Researcher: The target is an ATP-binding domain-containing protein from Bacillales: MRYEFEEIKKMIYGFLKSEFHSLGIICKTQVQAREVNQTIKNLSKDVYLLSFDSEEYHEGIIITSTHMAKGLEFDQVIVPFVDEPTYHTELDKSLLYIACTRAMHKFDLLYSGDRTLLLRSE

The starting binder is a nanobody: EVQLQASGGGLVQPGGSLRLSCAASGITGIIDLMSWYRQAPGKQREVVATINKFLMTLYQDSVEGRFTISRDMAKNTVYLQMNSLKPEDTAVYFCNAEIVKGPYQEYWGQGTQVTVSS

Folding the sequences together gives this model.
């Protein structure tokens, strides 16, 4: 939890050093997306929460859920909370796939504690 | 030769404001990232604010809402508007420029002292 937010800050810094224009932070749920937004929204004027009530889509650093990210593309994607309590069903595996495929160039999976068993290769 | 010239520091009362500027010279390309760092006596240098070539920003938690970083791409100059200053903001402030395209290059300016005291 707290470890993942420090990693997110480090990755935002790396994103700023890159040639990339867009970063998606894609959580499993809107509740988790709101939690991330509450933690980091004040770190940058370029951070936006994309929710069901949002009228505008902004370029920059978008925090959202997998459902809301469907059909969007980002240069870089971060998927936080990739742990067993959050992602453990076959549906959850599909949600991870959808989130990662929003990335055109780079994605990173973050977790604290027990990493999801869904990431076993094969 | 690349040089970063920082200015704008000084002595100010709590609640006051200062504007730092840092001009980069001798650079033939686009600077990817410009940052302000600060170092208080006996402490490690820490990043305060960062702005990239697309004008996207990142701030340290303790200065968000009070400090604004900005950049003039044509002048290769970065600014830090510091409002609502607190004694804890007392430090030497350094500007930094990073060029990531090609071989990595990093340049530091001389510091400018900011002192916030009653």
């Amino acid at each position: 939890m707290r470890y993942e937010f420090e990693e997110i800050k480090k990755m935002i810094y790396g994103f700023l050093k890159s040639e990339f224009h867009s970063l998606g932070i894609i959580c499993k749920t809107q509740v988790q997306a709101r939690e991330v937004n509450q933690t980091i929204k004040n770190l940058s004027k370029d951070v936006y929460l994309l929710s069901f009530d949002s009228e505008e889509y902004h370029e920059g650093i978008i925090i959202t859920s997998t459902h809301m990210a469907k059909g969007l593309e980002f240069d870089q994607v971060i998927v936080p909370f990739v742990d067993e309590p959050t992602y453990h069903t076959e549906l959850d595996k599909s949600l991870l796939y959808i989130a990662c495929t929003r990335a055109m160039h780079k994605f990173d999976l973050l977790y604290s504690g027990d990493r999801t068993l869904l990431l076993r290769s094969e | 030769e690349v040089q970063l010239q920082a200015s704008g520091g000084g002595l100010v009362q709590p609640g006051g404001s200062l504007r730092l500027s840092c001009a980069a010279s001798g650079i033939t390309g686009i600077i990817d990232l410009m940052s302000w760092y600060r170092q208080a006596p006996g402490k490690q240098r820490e990043v305060v604010a960062t702005i990239n070539k697309f004008l996207m920003t990142l701030y340290q938690d303790s200065v968000e809402g009070r400090f604004t970083i900005s950049r003039d791409m044509a002048k290769n100059t970065v600014y830090l508007q510091m409002n609502s200053l607190k004694p804890e903001d007392t430090a030497v402030y350094f500007c930094n420029a990073e060029i990531v395209k090609g071989p990595y290059q990093e340049y530091w300016g001389q510091g400018t002292q900011v002192t916030v005291s009653s």

Where do they meet?

Modeller: The site spans two helical stretches of the target, carrying Tyr13, Leu16, Lys17 and Leu43, and the adjoining loops around Glu19 and Asp46. The binder's CDR2 loop supplies most contacts. All structures here, and all verdicts on whether an edit helps, harms or preserves binding, are computed rather than measured. Numbering runs sequentially along each chain, with no antibody scheme.

Researcher: What happens with Asn52 to Leu and Leu58 to Ile, both in the binder's CDR2?

Modeller: The modelled interface deteriorates sharply, and no reliable pose emerges. Asn52 normally hydrogen-bonds to the backbone of target Leu16, which a leucine side chain cannot do. Leu58 rests against target Ile12, Tyr13, Leu16 and Leu43, so either edit could be costly.

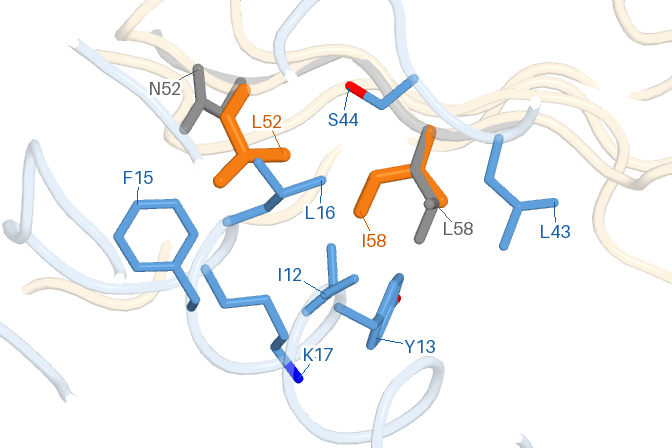
Asn52 to Leu and Leu58 to Ile overlaid on the earlier pose, with old side chains gray, new ones orange and target residues, including Leu16 and Leu43, blue. Here and below, any dashes link polar atoms that lie close in one sampled model; the text counts only contacts that most of the models share.

Researcher: And Leu58 to Ile, with Glu98 to Asp in CDR3?

Modeller: Again it deteriorates badly, leaving the new contacts uncertain. Glu98 hydrogen-bonds to target Tyr13 and forms a salt bridge with Lys17. Aspartate keeps the charge but may lack the reach.

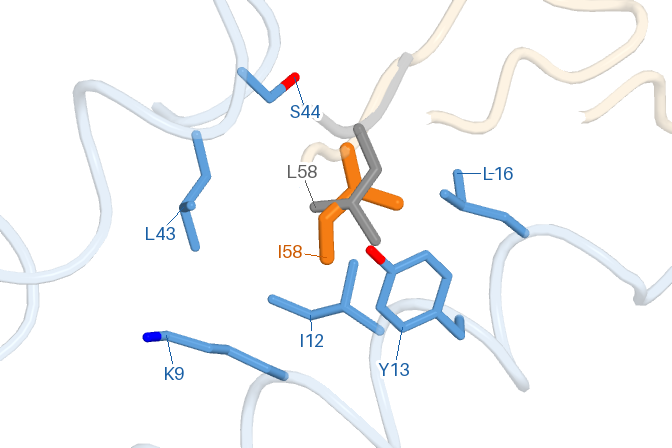
Leu58 to Ile beside target Ile12, Tyr13, Leu16 and Leu43.

Researcher: What about Leu58 to Ile with its neighbour, Thr57 to Leu?

Modeller: Another large deterioration, with no dependable pose. Thr57 makes backbone hydrogen bonds with target Ser44 and Asp46. The three steps so far share Ile58, suggesting that branching close to the backbone fits this hydrophobic patch poorly, though none of them isolates that edit.

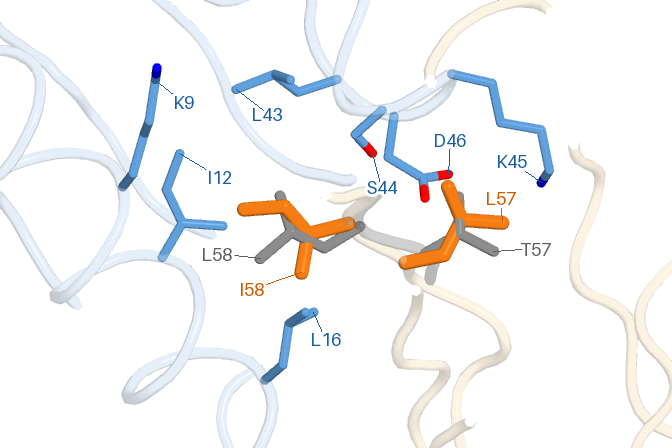
Thr57 to Leu and Leu58 to Ile near target Leu43, Ser44 and Asp46.

Researcher: Phe54 to Leu in CDR2, with Val100 to Gly in CDR3?

Modeller: The modelled interface deteriorates, and the binder's placement becomes unclear. Phe54 lies against target Glu19 and His21, and Val100 against target Lys17. Both replacements are smaller and probably cover less surface.

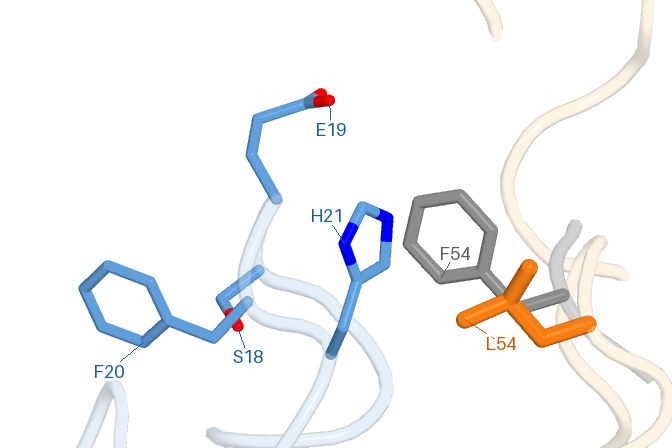
Phe54 to Leu beside target Glu19 and His21.

Researcher: How do Phe54 to Ala and Leu58 to Ser fare?

Modeller: The deterioration is severe. There is no trustworthy pose, but alanine removes the ring that meets target His21, and small, polar serine seems a poor partner for the hydrophobic patch around target Ile12.

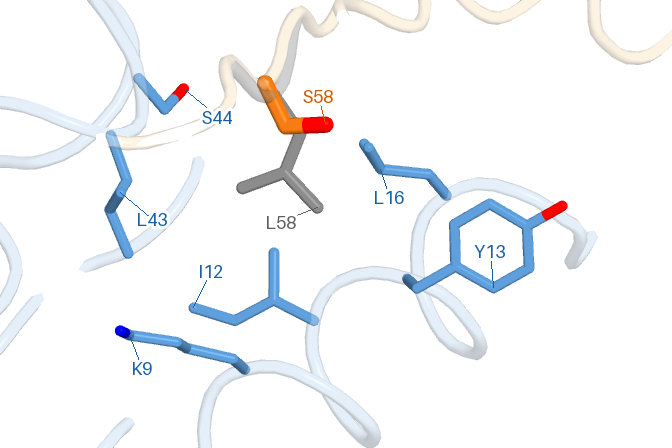
Leu58 to Ser overlaid on the earlier pose, near target Ile12, Leu16 and Leu43.

Researcher: Asp32 to Pro in CDR1, together with Phe54 to Arg?

Modeller: The modelled interface deteriorates. Asp32 sits near target Glu19, another negative charge, so replacing it might ease repulsion, but proline also constrains the backbone. Arginine meanwhile replaces the ring against that same glutamate. The pose is unresolved, and the two effects cannot be separated.

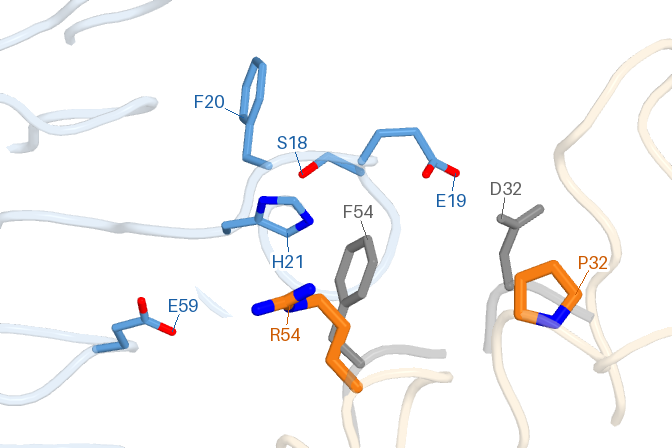
Asp32 to Pro and Phe54 to Arg near target Ser18, Glu19 and His21.

Researcher: What of Phe54 to Asn and Met56 to Arg, both in CDR2?

Modeller: They bring a steep deterioration and no credible placement. Met56 nestles against target Phe15, Leu16 and Asp46. Arginine could in principle pair with the aspartate, but its charge may be unwelcome beside the hydrophobic pair, and the binder also loses its Phe54 ring.

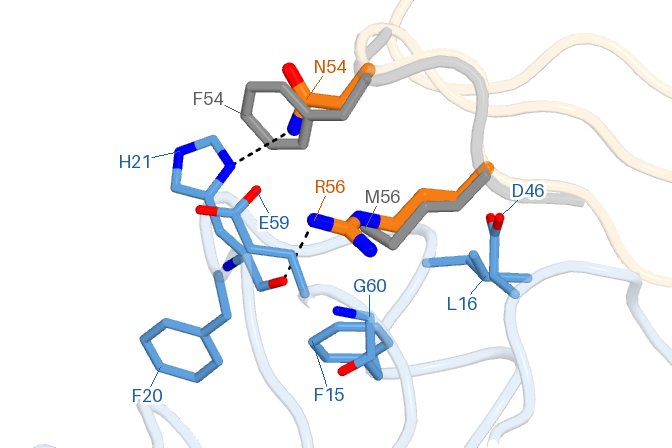
Phe54 to Asn and Met56 to Arg near target Phe15, Leu16, His21 and Asp46.

Researcher: Leu33 to Gly in CDR1, with Thr57 to Ser?

Modeller: The modelled interface deteriorates greatly, with the pose in doubt. Glycine removes a side chain that covers target Tyr13, Leu16 and Lys17, and may loosen the loop. Serine could retain the backbone bonds of Thr57, although its share of the damage is unknown.

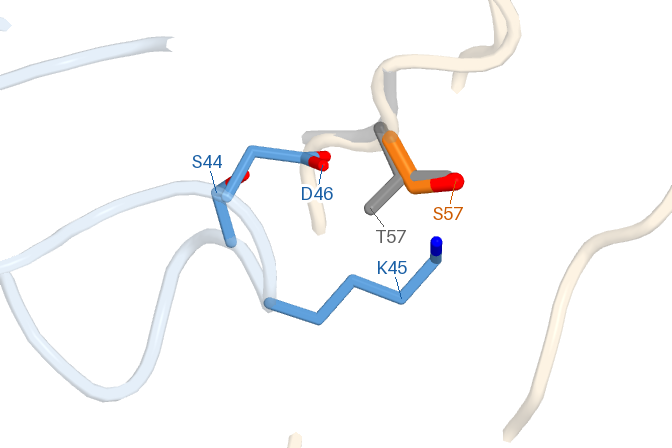
Thr57 to Ser overlaid on the earlier pose, beside target Ser44, Lys45 and Asp46.

Researcher: Within CDR2, what about Asn52 to Asp and Leu55 to Phe?

Modeller: A large deterioration follows, and the new contacts cannot be trusted. Aspartate lacks asparagine's hydrogen-bond donor, which the backbone of target Leu16 may need. Leu55 only grazes target Lys45 and Asp46, so it has little contact to lose, though a ring might crowd them.

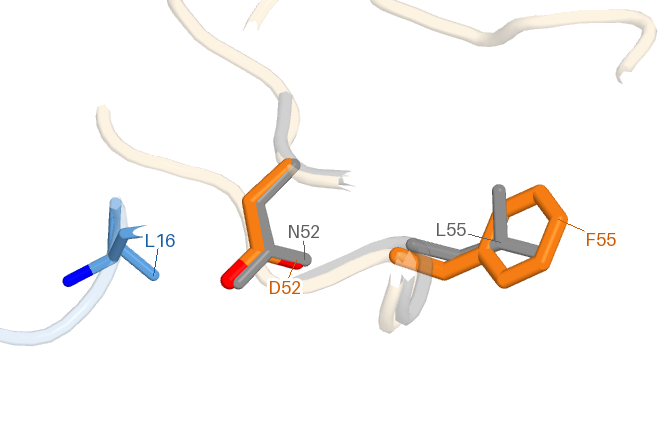
Asn52 to Asp and Leu55 to Phe overlaid on the earlier pose, with target Leu16.

Researcher: Thr50 to Tyr, at the start of CDR2, with Leu58 to Ala?

Modeller: Here the modelled interface deteriorates, without a clear pose. Thr50 just brushes target Tyr13 and Leu16. Tyrosine adds bulk there, but apparently does not make up for trimming Leu58 from the same patch, and could itself be too large.

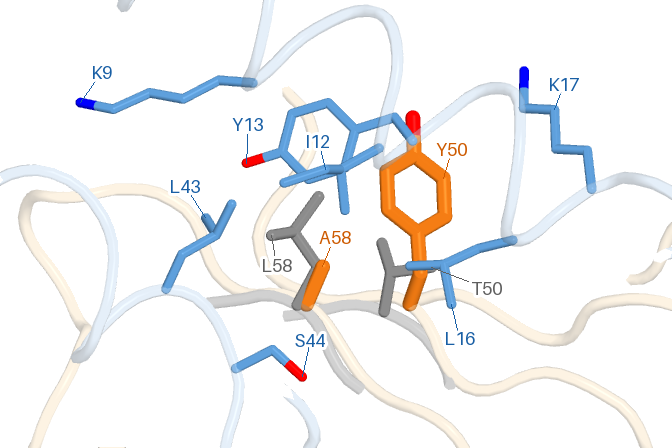
Thr50 to Tyr and Leu58 to Ala near target Tyr13, Leu16 and Leu43.

Researcher: Asp32 to Met, with Tyr59 to Met in CDR2?

Modeller: The modelled interface is essentially unchanged, so the starting sequence remains the best design so far. Met32 rests on target Glu19 without the charge conflict, and binder Tyr104 gains a hydrogen bond to the backbone of target Lys17. Met59 keeps the backbone-to-backbone bond with target Leu43 but loses tyrosine's packing there. Gains and losses may cancel.

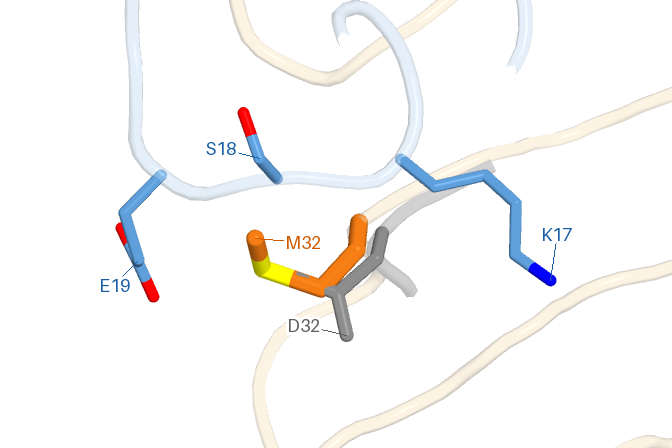
Asp32 to Met beside target Lys17, Ser18 and Glu19.

Researcher: What comes of Phe54 to His and Glu98 to Arg?

Modeller: The modelled interface deteriorates. His54 touches and hydrogen-bonds to target His21 but gives up the contact with Glu19. Arg98 lies along target Lys17 and bonds to its backbone, yet loses the bond to target Tyr13 and replaces a salt bridge with like charges. Those costs plausibly outweigh the gains, including a new contact between binder Glu64 and target Leu43.

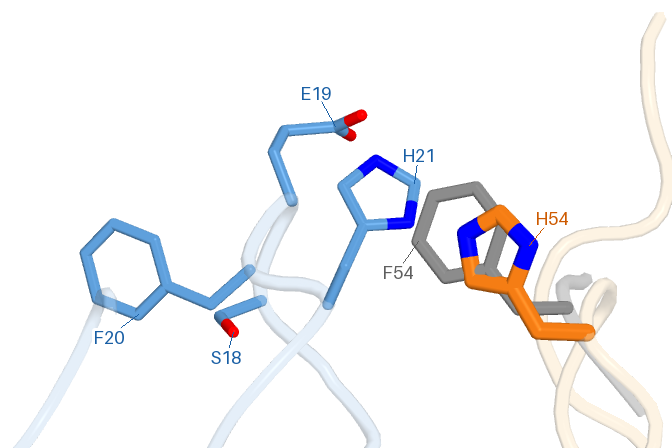
Phe54 to His beside target Glu19, Phe20 and His21.

Researcher: What about Asn52 to Arg and Leu55 to Tyr?

Modeller: The modelled interface deteriorates heavily, with no reliable pose. Arginine may be too long to reproduce the bond between Asn52 and the backbone of target Leu16, while tyrosine adds bulk at the rim.

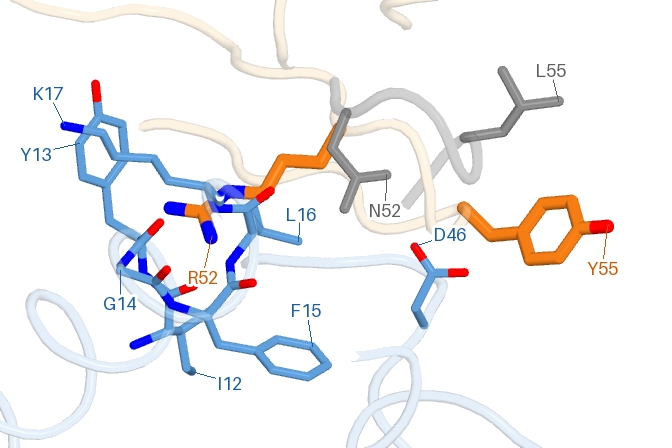
Asn52 to Arg and Leu55 to Tyr overlaid on the earlier pose, near target Leu16 and Asp46.

Researcher: And Phe54 to Arg with Glu98 to Met?

Modeller: The modelled interface improves, and both edits enter the best design so far. Arg54 keeps the packing against target Glu19 and His21 and adds a hydrogen bond to the backbone of target Ser18. Its positive charge may also suit the nearby glutamate. Met98 only skims target Tyr13 and Lys17, so the old hydrogen bond and salt bridge appear dispensable here, as does the lost contact between binder Leu58 and target Leu16. Arg54 fares worse alongside Pro32 and Glu98, so neither edit can take the credit alone.

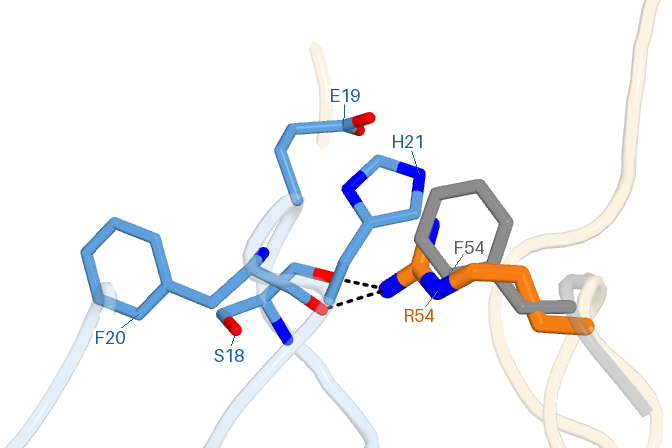
Phe54 to Arg beside target Ser18, Glu19 and His21.

Researcher: From there, what about Arg54 to Leu and Leu55 to Met?

Modeller: That pair makes the modelled interface deteriorate. Leu54 still touches target His21 but loses Glu19 and the Ser18 bond. A backbone hydrogen bond between Met55 and target Lys45 apparently fails to compensate.

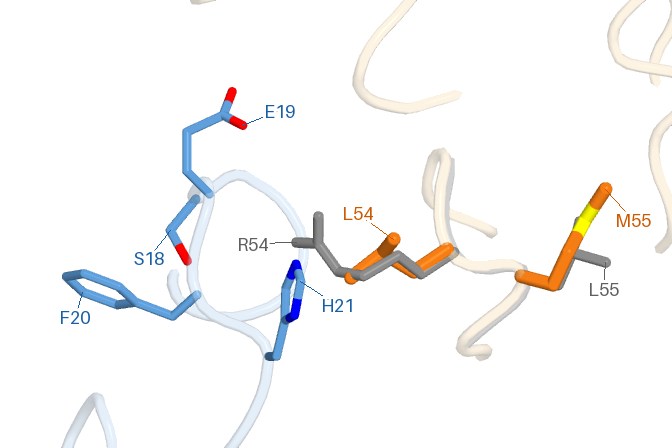
Arg54 to Leu and Leu55 to Met near target Ser18, Glu19 and His21.

Researcher: Thr57 to Arg and Tyr59 to Ile?

Modeller: It deteriorates drastically, and the pose is uncertain. Both positions make backbone bonds along the target stretch from Leu43 to Asp46, an alignment the new side chains may disturb.

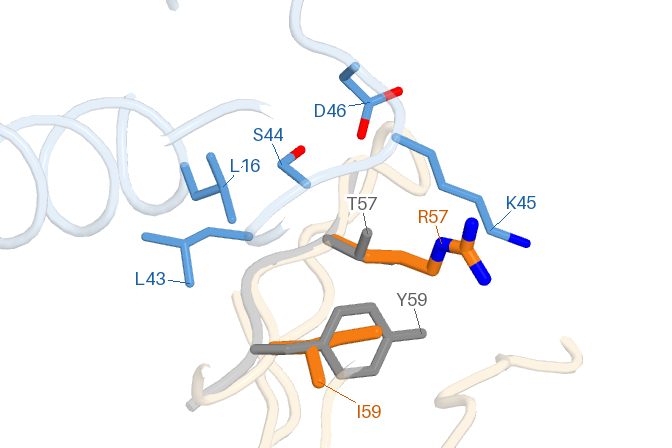
Thr57 to Arg and Tyr59 to Ile overlaid on the earlier pose, near target Leu43, Ser44 and Asp46.

Researcher: Asn52 to Ile and Met56 to Val?

Modeller: The deterioration is large, with no convincing pose. Isoleucine's side chain cannot hydrogen-bond to target Leu16, and valine may fall short of target Phe15.

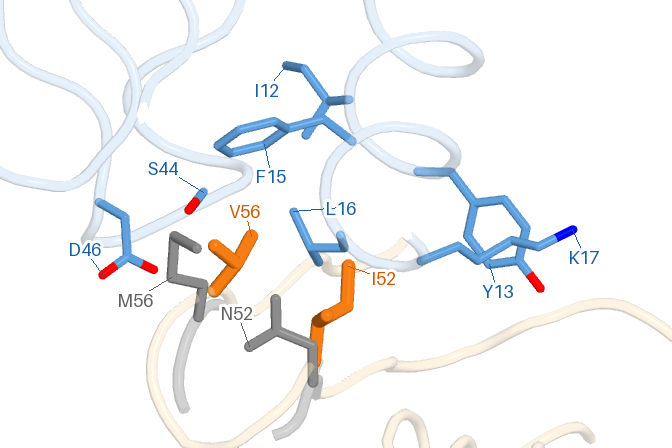
Asn52 to Ile and Met56 to Val overlaid on the earlier pose, near target Phe15 and Leu16.

Researcher: Thr57 to Ser and Met98 to Glu?

Modeller: The modelled interface deteriorates, although Ser57 keeps the backbone bonds and Glu98 regains its bonds to target Tyr13 and Lys17. The contacts do not explain this result.

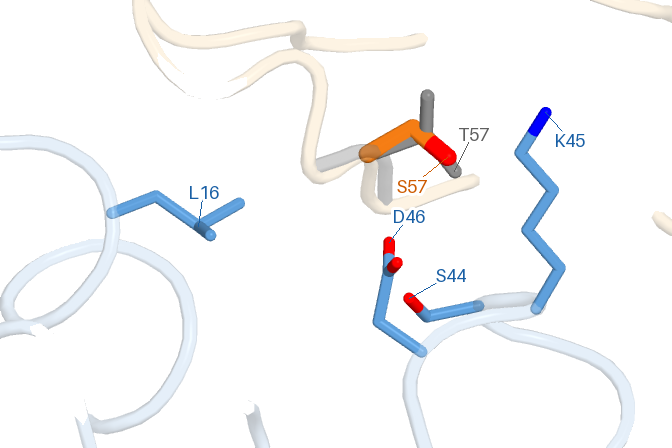
Thr57 to Ser beside target Ser44 and Asp46.

Researcher: Thr50 to His and Tyr59 to His?

Modeller: The modelled interface improves, and both edits are kept. His50 rests against target Tyr13, as threonine does just before this step. His59 keeps the backbone pairing with target Leu43 and trades packing for another hydrogen bond to that backbone, which may help. Binder Glu64 gains contact with target Leu43, while binder Leu33 loses target Leu16.

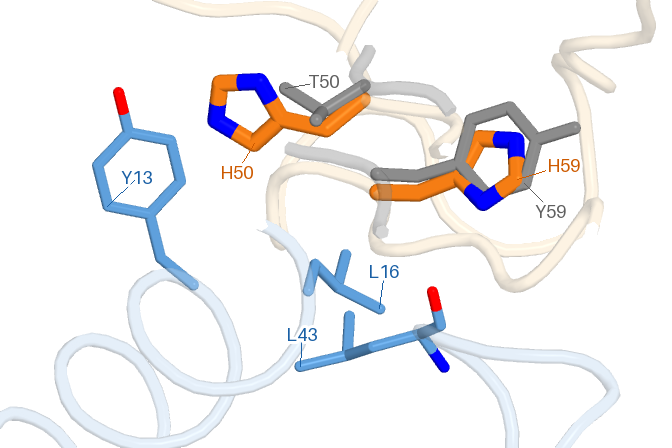
Thr50 to His and Tyr59 to His near target Tyr13, Leu16 and Leu43.

Researcher: Which design is best overall?

Modeller: The one with His50, Arg54, His59 and Met98. Its modelled interface improves greatly on the start and is predicted with moderate confidence: EVQLQASGGGLVQPGGSLRLSCAASGITGIIDLMSWYRQAPGKQREVVAHINKRLMTLHQDSVEGRFTISRDMAKNTVYLQMNSLKPEDTAVYFCNAMIVKGPYQEYWGQGTQVTVSS

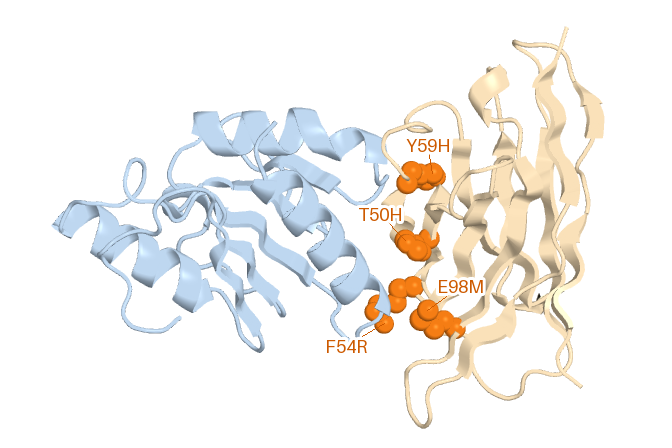
The final complex, with the target pale blue, the binder pale orange and changed side chains as orange spheres.

Researcher: What does this target want from a binder?

Modeller: The predictions favor a CDR2 with Asn52 bonding to the backbone of target Leu16, hydrophobic Met56 and Leu58 against the helices, and Thr57 and His59 pairing along target Leu43 to Asp46. They favor positively charged binder Lys53 and Arg54 near target Glu19, and binder Leu33 and His50 on target Tyr13, while position 98 needs no salt bridge. They disfavor replacing Asn52, shrinking Leu58 or swapping it for isoleucine, and adding bulk at 57. Every step pairs two edits, so each single-residue preference remains an inference.